# Editing a nanobody against 7,8-dihydroneopterin aldolase

The target is 7,8-dihydroneopterin aldolase from Legionellales.

Target sequence: MDTLHIKALNVSTKIGVYAWEQRINQQLLIDISIETDISACEDDLSKTIDYAALCETVTHFVEANSFQLIETVANEVAQLIQQQFKVAQITVAVSKPHAVKNAGTIQVIVRR

Starting nanobody, numbered sequentially along the chain: EVQLVESGGGLVQAGGSLRLSCVASGITLEDRFLAWYRQPPGNERDWVATIYKSSTYYADSVKGRFTVSRDNAKNTLYLQMNSLEPEDTATYYCWDYTSKIWGQGTLVTVSS

Computed backbone of the complex, before any changes:
């Protein structure tokens, strides 16, 4: 089984449990891994996952909403992709840089 | 209270057209990430179309036949359905990804 990887998709949203976090936009990085069969694409966009449309859809969804937890972002992004792109197996990782002062990033990974 | 009310369903011959409406109250639909879903008799809900700002997305099964749109003055989401097929028979629901509210649904029946 082959894999489509989208790495470090940069999205902006209100994220966090504190009131001040809900008043600003913060950057999240989203990695998306989708198991797929690449051998069937026949160099034809209609026969494979349109990763440009997928990235745009995820970016717009996250931008349009606000969240308290990155766990929620990861779960809802996975669900969105499965519903709209008919993907059976997906891994979504959401990173919040600088969420903890002495950690480079905090990352949640969901597999669905 | 937030409500979404679908209307415009009915019985139509194959090859015909219908326009579904989803009127919102308690929220403003402008700039929201909105979708149409449908549930065929005895089956799960399937994604049909999504709209965010000027961007629209469609399931492969309806691409080229259905058009999603929004009228901000009427606070209404539309689904224009052309070239209807018996397989399009379903209860159609609008969905707001922010409030996570479903409407009551409107039944579309396409006879052969």
């Amino acid at each position: 089984m082959d894999t489509l990887h989208i790495k470090a998709l940069n999205v902006s949203t209100k994220i966090g449990v504190y009131a001040w976090e809900q008043r600003i936009n913060q950057q999240l990085l989203i990695d998306i891994s989708i198991e797929t069969d690449i051998s069937a694409c026949e160099d034809d966009l209609s026969k494979t996952i349109d990763y440009a449309a997928l990235c745009e859809t995820v970016t717009h969804f996250v931008e349009a909403n606000s969240f308290q937890l990155i766990e929620t972002v990861a779960n809802e992004v996975a669900q969105l992709i499965q519903q709209q792109f008919k993907v059976a197996q997906i891994t979504v990782a959401v990173s919040k840089p600088h969420a903890v002062k002495n950690a480079g990033t905090i990352q949640v990974i969901v597999r669905r | 209270e937030v409500q979404l009310v679908e209307s415009g369903g009915g019985l139509v011959q194959a090859g015909g057209s219908l326009r579904l409406s989803c009127v919102a109250s308690g929220i403003t639909l402008e700039d929201r990430f909105l979708a149409w879903y449908r549930q065929p008799p005895g089956n799960e809900r399937d994604w049909v179309a999504t709209i965010y700002k000027s961007s629209t997305y469609y399931a492969d099964s309806v691409k080229g036949r259905f058009t999603v749109s929004r009228d901000n003055a009427k606070n209404t989401l539309y689904l224009q359905m052309n070239s209807l097929e018996p397989e399009d028979t379903a209860t159609y629901y609008c969905w707001d990804y922010t409030s996570k509210i479903w409407g009551q649904g409107t039944l579309v029946t396409v006879s052969s």

Every structure and binding effect here comes from computation rather than measurement.

## K100→H

The binder's K100, in CDR3, forms a salt bridge with target E76. Does K100→H compromise binding relative to the starting design, our first incumbent?

Yes, it is predicted to compromise it severely. The variant has no reliable placement on the target. Histidine is shorter than lysine and mostly uncharged at neutral pH, so it probably cannot sustain the pairing with glutamate. We keep K100.

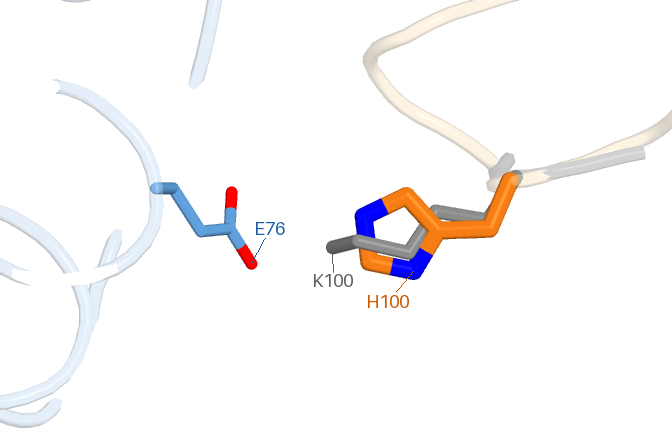
K100→H laid onto the incumbent's pose near target E76, with the old side chain gray, the new one orange and the target blue. The close-ups each come from a single predicted structure, whose polar contacts are dashed; the text goes by what most predictions agree on, which may be fewer bonds.

## D31→F

The binder's D31, in CDR1, has no consistent contact with the target. True or false: D31→F strengthens binding?

False; predicted binding gets much weaker, and the arrangement of the complex becomes uncertain. The contacts do not explain this, though trading a charge for a greasy ring might disturb the loop. D31 stays.

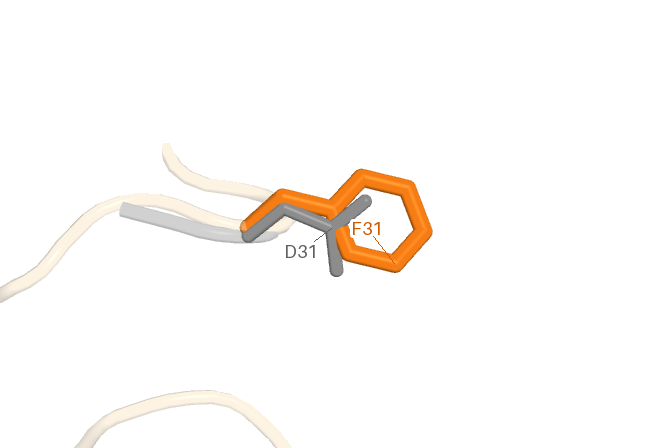
D31→F, with no target residue near enough to draw.

## Y52→F and Y97→F

The binder's Y52, in CDR2, rests against target H60 and A64. Its Y97, in CDR3, lies against target F61 and L80 and hydrogen-bonds to Q84. Could you tell me whether Y52→F with Y97→F is likely to hurt the interaction?

Yes, it is expected to hurt a great deal, and no dependable binding geometry emerges. Each edit keeps the ring and removes only a hydroxyl. That lost polarity may matter at either site, but the pair cannot tell us which. The incumbent stands.

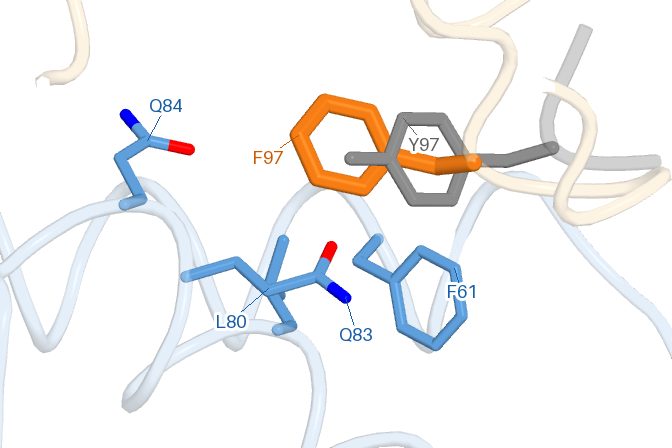
Y97→F beside target F61, L80, Q83 and Q84.

## Y97→V and T98→L

Next to the binder's Y97, which meets target F61, L80 and Q84, its T98 hydrogen-bonds to target N65. True or false: Y97→V with T98→L would boost affinity?

False; computed affinity falls sharply, leaving the binder's position in doubt. Neither new side chain can hydrogen-bond, which may suit this partly polar patch poorly. We cannot apportion the blame, and neither edit is kept.

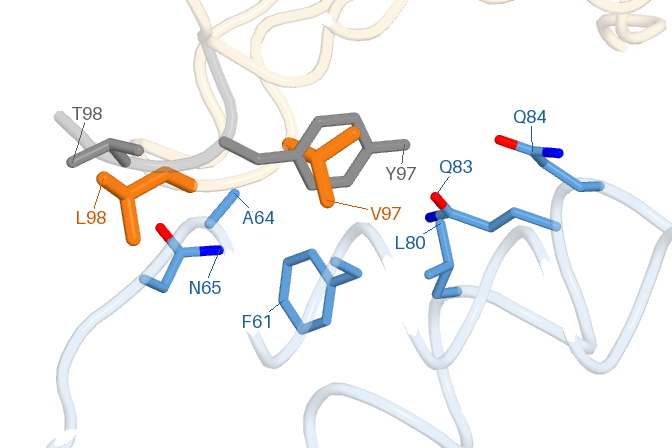
Y97→V and T98→L among target F61, N65, L80 and Q84.

## Y57→K

In CDR2, the binder's Y57 leans on target E56 and hydrogen-bonds to both E56 and H60. Does Y57→K compromise binding relative to the incumbent?

Yes, modelled binding suffers badly. You might expect lysine to pair with the glutamate, but no trustworthy complex supports that idea. Perhaps its charged tip is costly to bury beside the target's histidine. A nearby opposite charge does not guarantee a salt bridge, and the edit is dropped.

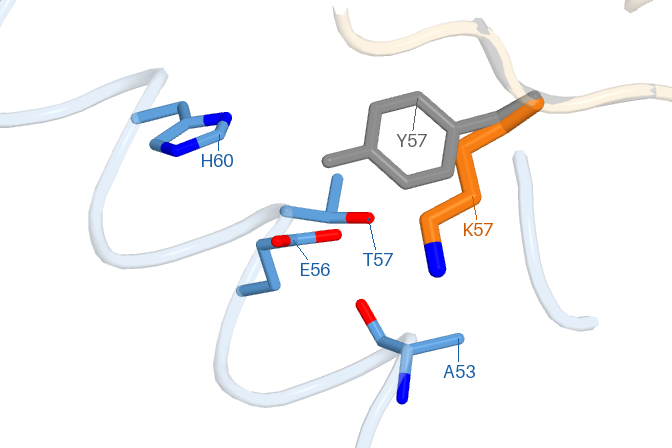
Y57→K overlaid on the incumbent's pose, with target A53, E56, T57 and H60.

## F33→Y and Y52→F

The binder's F33, in CDR1, sits against target H60 and F61, while its Y52 covers target H60 and A64. True or false: F33→Y with Y52→F strengthens binding?

False; binding is predicted to be far weaker, with no clear docking arrangement. One ring gains a hydroxyl as the other loses one. Burying the added hydroxyl could be costly, but this trial does not separate the two effects. Both edits are discarded.

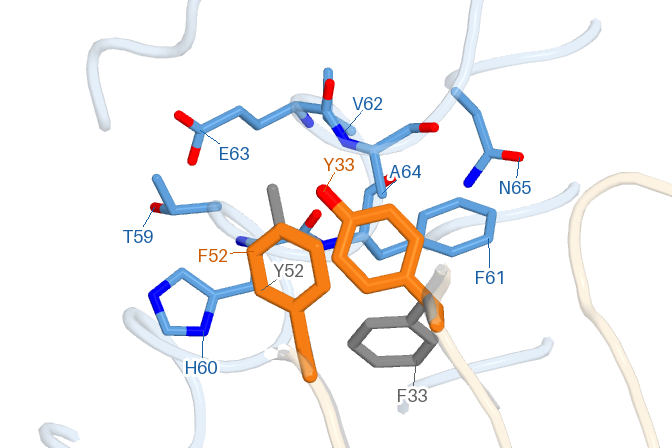
F33→Y and Y52→F placed on the incumbent's pose, along target H60, F61, E63 and A64.

## S55→Q

The binder's S55, in CDR2, only grazes target E56 and H60. Would you say S55→Q is likely to hurt the interaction?

Yes, the predicted damage is large, and the variant cannot be placed with confidence. Glutamine is also polar but considerably longer, so it may crowd a spot where serine fits. Light contact need not mean spare room. We retain S55.

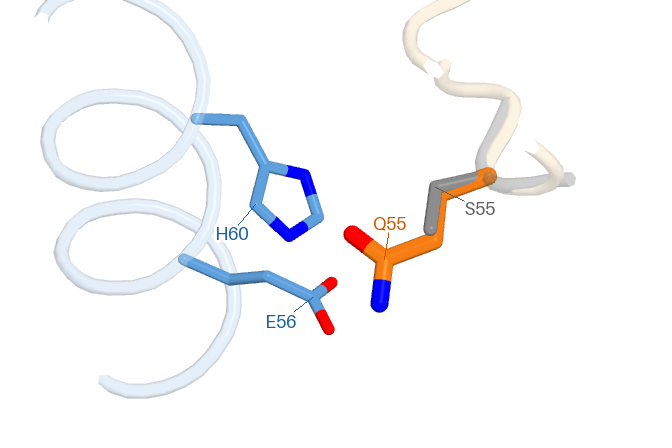
S55→Q superimposed on the incumbent's pose, near target E56 and H60.

## Y97→M

This trial changes only the binder's Y97, with its packing against target F61 and L80 and its hydrogen bond to Q84. True or false: Y97→M would boost affinity?

False; predicted affinity drops steeply, and no convincing complex appears. Methionine looks a natural partner for phenylalanine and leucine, yet a long, flexible hydrophobic chain apparently does not suit this space. The incumbent is unchanged.

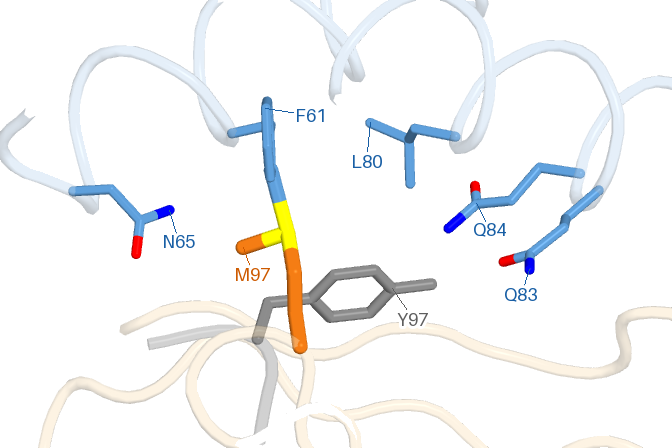
Y97→M with target F61, N65, L80, Q83 and Q84.

## F33→N

The ring of the binder's F33 meets two target rings, H60 and F61. Does F33→N compromise binding relative to the incumbent?

Yes, the computed loss is heavy, and the binding geometry is unresolved. Small, polar asparagine probably cannot replace the broad nonpolar face that phenylalanine lays on the helix. Because this edit comes alone, it points directly to the value of F33, which stays.

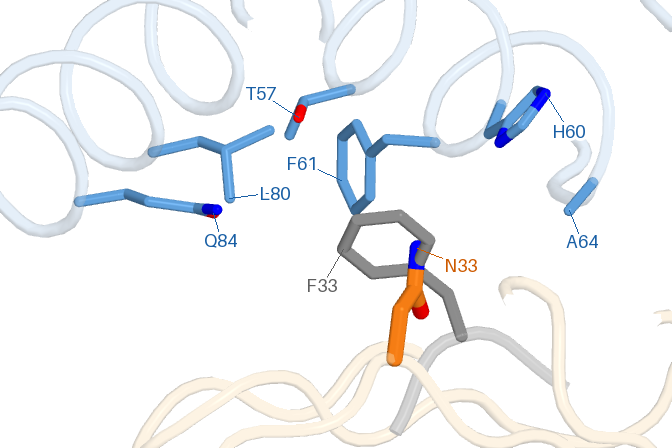
F33→N facing target T57, H60, F61 and L80.

## Y52→P and Y97→F

Recall that the binder's Y52 touches target H60 and A64, and its Y97 touches target F61, L80 and Q84. Could you say whether Y52→P with Y97→F is likely to hurt the interaction?

Yes, it is predicted to do serious harm, leaving no contacts we can trust. Proline removes a ring and constrains the CDR2 backbone, while phenylalanine keeps the bulk at 97 without a polar tip. Either could contribute, and neither goes forward.

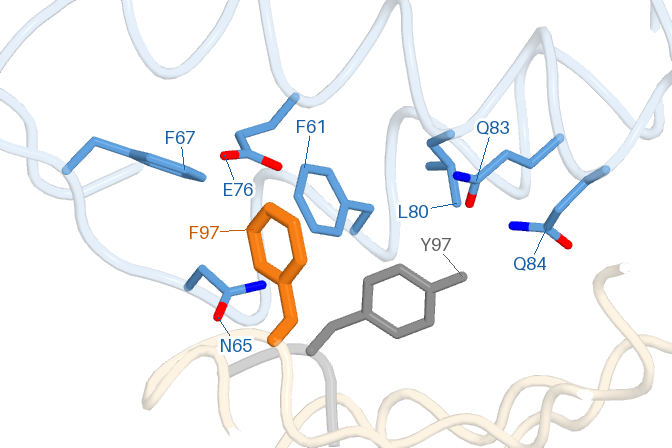
Y97→F amid target F61, N65, F67, E76, L80 and Q84.

## Y52→A and S55→Q

Within CDR2, the binder's Y52 lies on target H60 and A64, and its S55 brushes target E56 and H60. True or false: Y52→A with S55→Q would boost affinity?

False; modelled affinity goes far down, and the binder finds no definite seat. S55→Q is already damaging alone, so we learn only that removing the nearby ring does not rescue it. The incumbent holds.

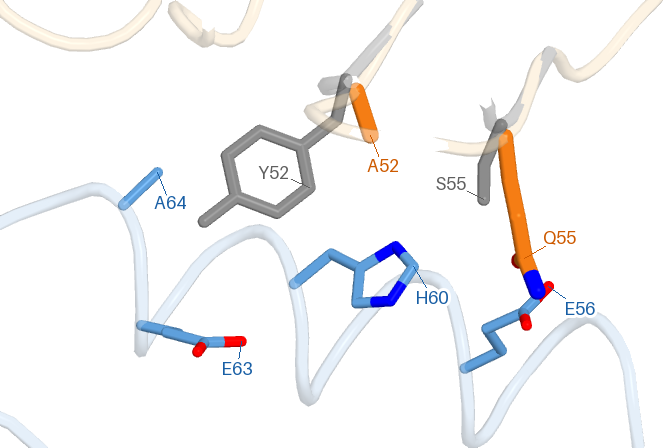
Y52→A and S55→Q laid onto the incumbent's pose, with target E56, H60, E63 and A64.

## D31→E and F33→Y

In CDR1, the binder's D31 lacks a regular target partner, whereas its F33 presses on target H60 and F61. True or false: D31→E with F33→Y would raise affinity?

False; expected affinity is much lower, with no reliable orientation on the target. Both edits are chemically conservative. F33→Y has now appeared in two losing pairs, which casts suspicion on its hydroxyl without isolating it. Neither edit is adopted.

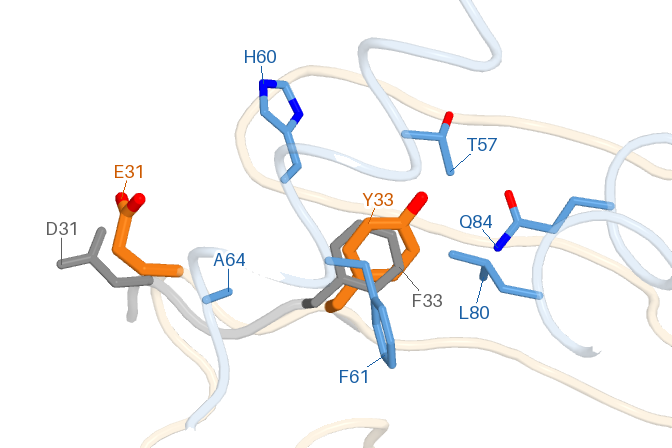
F33→Y and D31→E, shown with target T57, H60, F61 and L80.

## Y97→S

The binder's Y97 still spans target F61 and L80 and hydrogen-bonds to Q84. Does Y97→S compromise binding relative to the incumbent?

No, it is a large predicted improvement, and this variant becomes the incumbent. S97 keeps contact with target F61, gives up L80 and Q84, and hydrogen-bonds to target N65. Elsewhere, the binder's F33 gains packing against target T57.

A plausible reading is that a small residue lets the binder settle more snugly against the helix, which would also explain why methionine fares so differently. A residue can make several attractive contacts, as tyrosine does, and still be worth replacing.

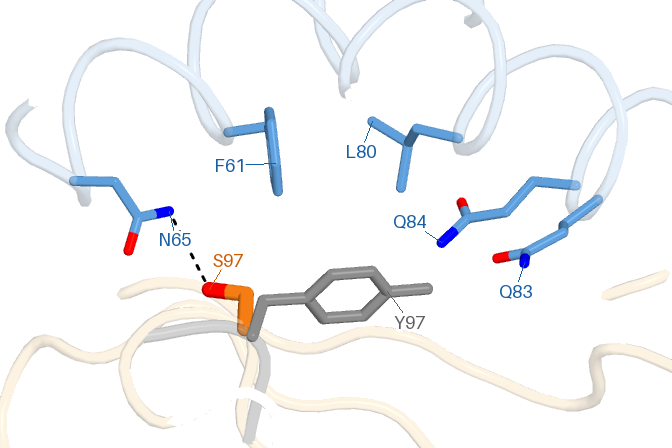
Y97→S beside target F61, N65, L80, Q83 and Q84.

## F33→L and Y52→Q

With S97 in place, the binder's F33 contacts target T57, H60, F61 and L80, and its Y52 remains on target H60 and A64. True or false: F33→L with Y52→Q strengthens binding?

False; computed binding weakens greatly, and the complex is poorly defined. Removing both rings around target H60 probably strips away too much flat packing surface, though their separate shares are unknown. We stay with the S97 design.

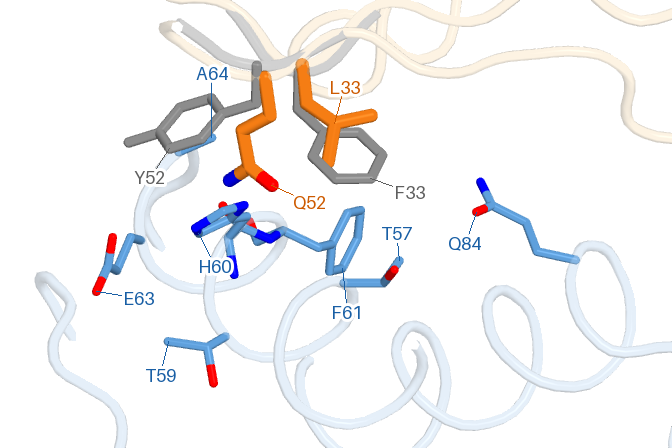
F33→L and Y52→Q overlaid on the incumbent's pose, near target T57, H60, F61 and A64.

## F33→R and S55→T

The binder's F33 occupies that same patch of target T57, H60, F61 and L80, while its S55 just skims target H60. Would you tell me whether F33→R with S55→T is likely to hurt the interaction?

Yes, the prediction is far worse, with no credible placement. Arginine would bring a charge into largely nonpolar surroundings, and threonine adds a branch where space may be tight. Either might be responsible, and both are set aside.

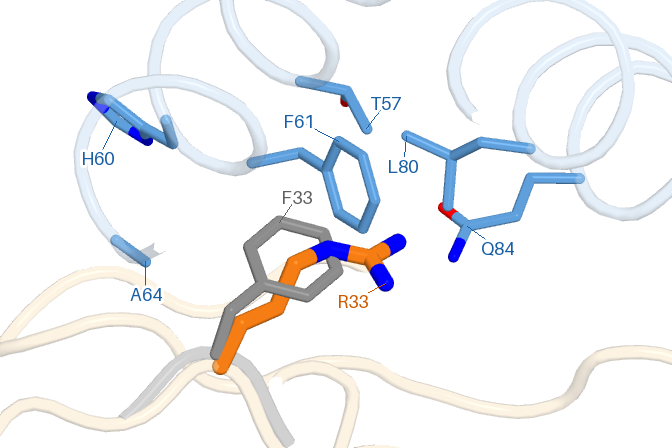
F33→R placed on the incumbent's pose, among target T57, H60, F61 and L80.

## Y57→M and S97→G

The binder's Y57 both packs against and hydrogen-bonds to target E56 and H60. Its S97 touches target F61 and hydrogen-bonds to N65. True or false: Y57→M with S97→G would boost affinity?

True, predicted affinity goes up, and both edits enter the incumbent. M57 lies against target A53 and E56, while G97 has only glancing contact with target F61 and N65. Elsewhere in the binder, S55 gains a hydrogen bond to target E56, K100 gains packing against target F61, and framework W102 meets target Q83. The binder's T50 loses its hydrogen bond to target Q84.

A flexible, uncharged chain at 57 and still less bulk at 97 may let neighbouring residues fit better, outweighing the lost hydrogen bonds. The credit belongs to the pair, since neither edit is tried alone.

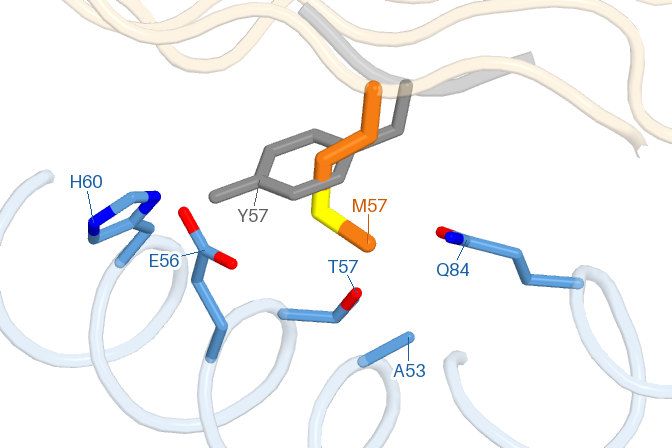
Y57→M with target A53, E56, T57 and H60.

## T98→N

In CDR3, the binder's T98 still hydrogen-bonds to target N65. Does T98→N compromise binding relative to the incumbent?

Yes, it is predicted to compromise it badly. N98 holds no lasting contact with the target, and the binder's F33 loses its packing against target T57. Asparagine can hydrogen-bond too, but its different reach and shape probably miss the geometry that threonine supplies. T98 is retained.

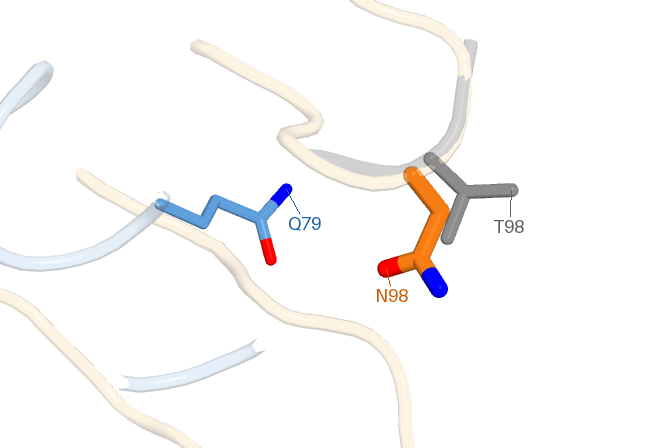
T98→N with target Q79, the old binder laid onto the new pose.

## Y52→L and W95→Y

The binder's Y52 now covers target H60, E63 and A64, and its W95, in CDR3, rests on target L80 and Q83. True or false: Y52→L with W95→Y strengthens binding?

False; modelled binding gets much weaker, and where the variant sits is unclear. Each edit shrinks a broad side chain, possibly loosening the fit on two helical stretches at once. We cannot single out either, and the incumbent remains.

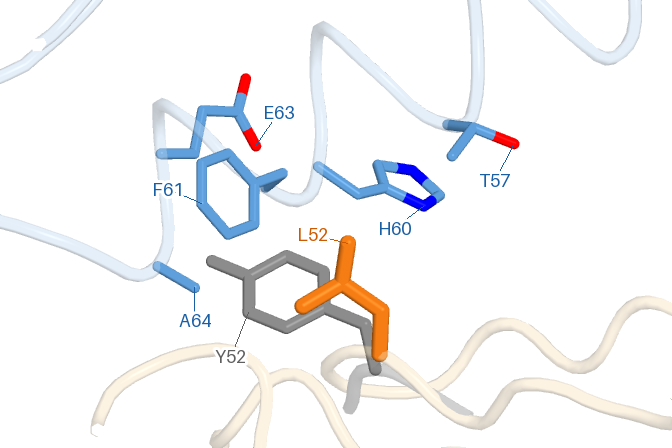
Y52→L superimposed on the incumbent's pose, by target H60, F61, E63 and A64.

## The resulting design

The best design overall carries Y57→M and Y97→G, the latter reached through serine. It is predicted to bind far better than the starting nanobody.

Final sequence: EVQLVESGGGLVQAGGSLRLSCVASGITLEDRFLAWYRQPPGNERDWVATIYKSSTMYADSVKGRFTVSRDNAKNTLYLQMNSLEPEDTATYYCWDGTSKIWGQGTLVTVSS

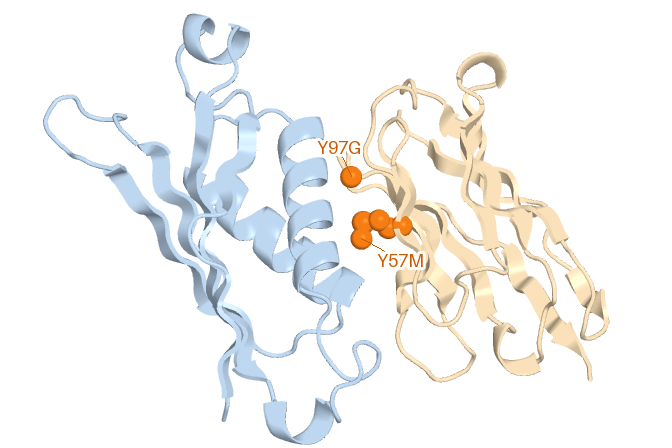
The whole final complex, with the target pale blue, the binder pale orange and the side chains that differ from the start as orange spheres.

## What does this target want from a binder?

The predictions favor aromatic faces against the target's helices: binder F33 on target T57, H60, F61 and L80, binder Y52 on target H60, E63 and A64, and binder W95 on target L80 and Q83. The case is firmest for F33, since the other two change only in paired edits.

They also favor precise polar partners, namely lysine at binder position 100 for target E76, threonine at 98 for target N65, and a compact serine at 55 for target E56. In the binder's framework, Y37 and W102 meet target Q83, W47 lies on target Q84, and D46 forms a salt bridge with target K86, although no trial tests these.

At binder position 97 the preference is for something very small, either serine or, alongside methionine at 57, glycine. The predictions argue against a large hydrophobic replacement at 97, lysine at 57, glutamine at 55 and phenylalanine at 31. They also warn against giving up the ring at 33 or assuming that a chemically similar residue can stand in for T98 or K100.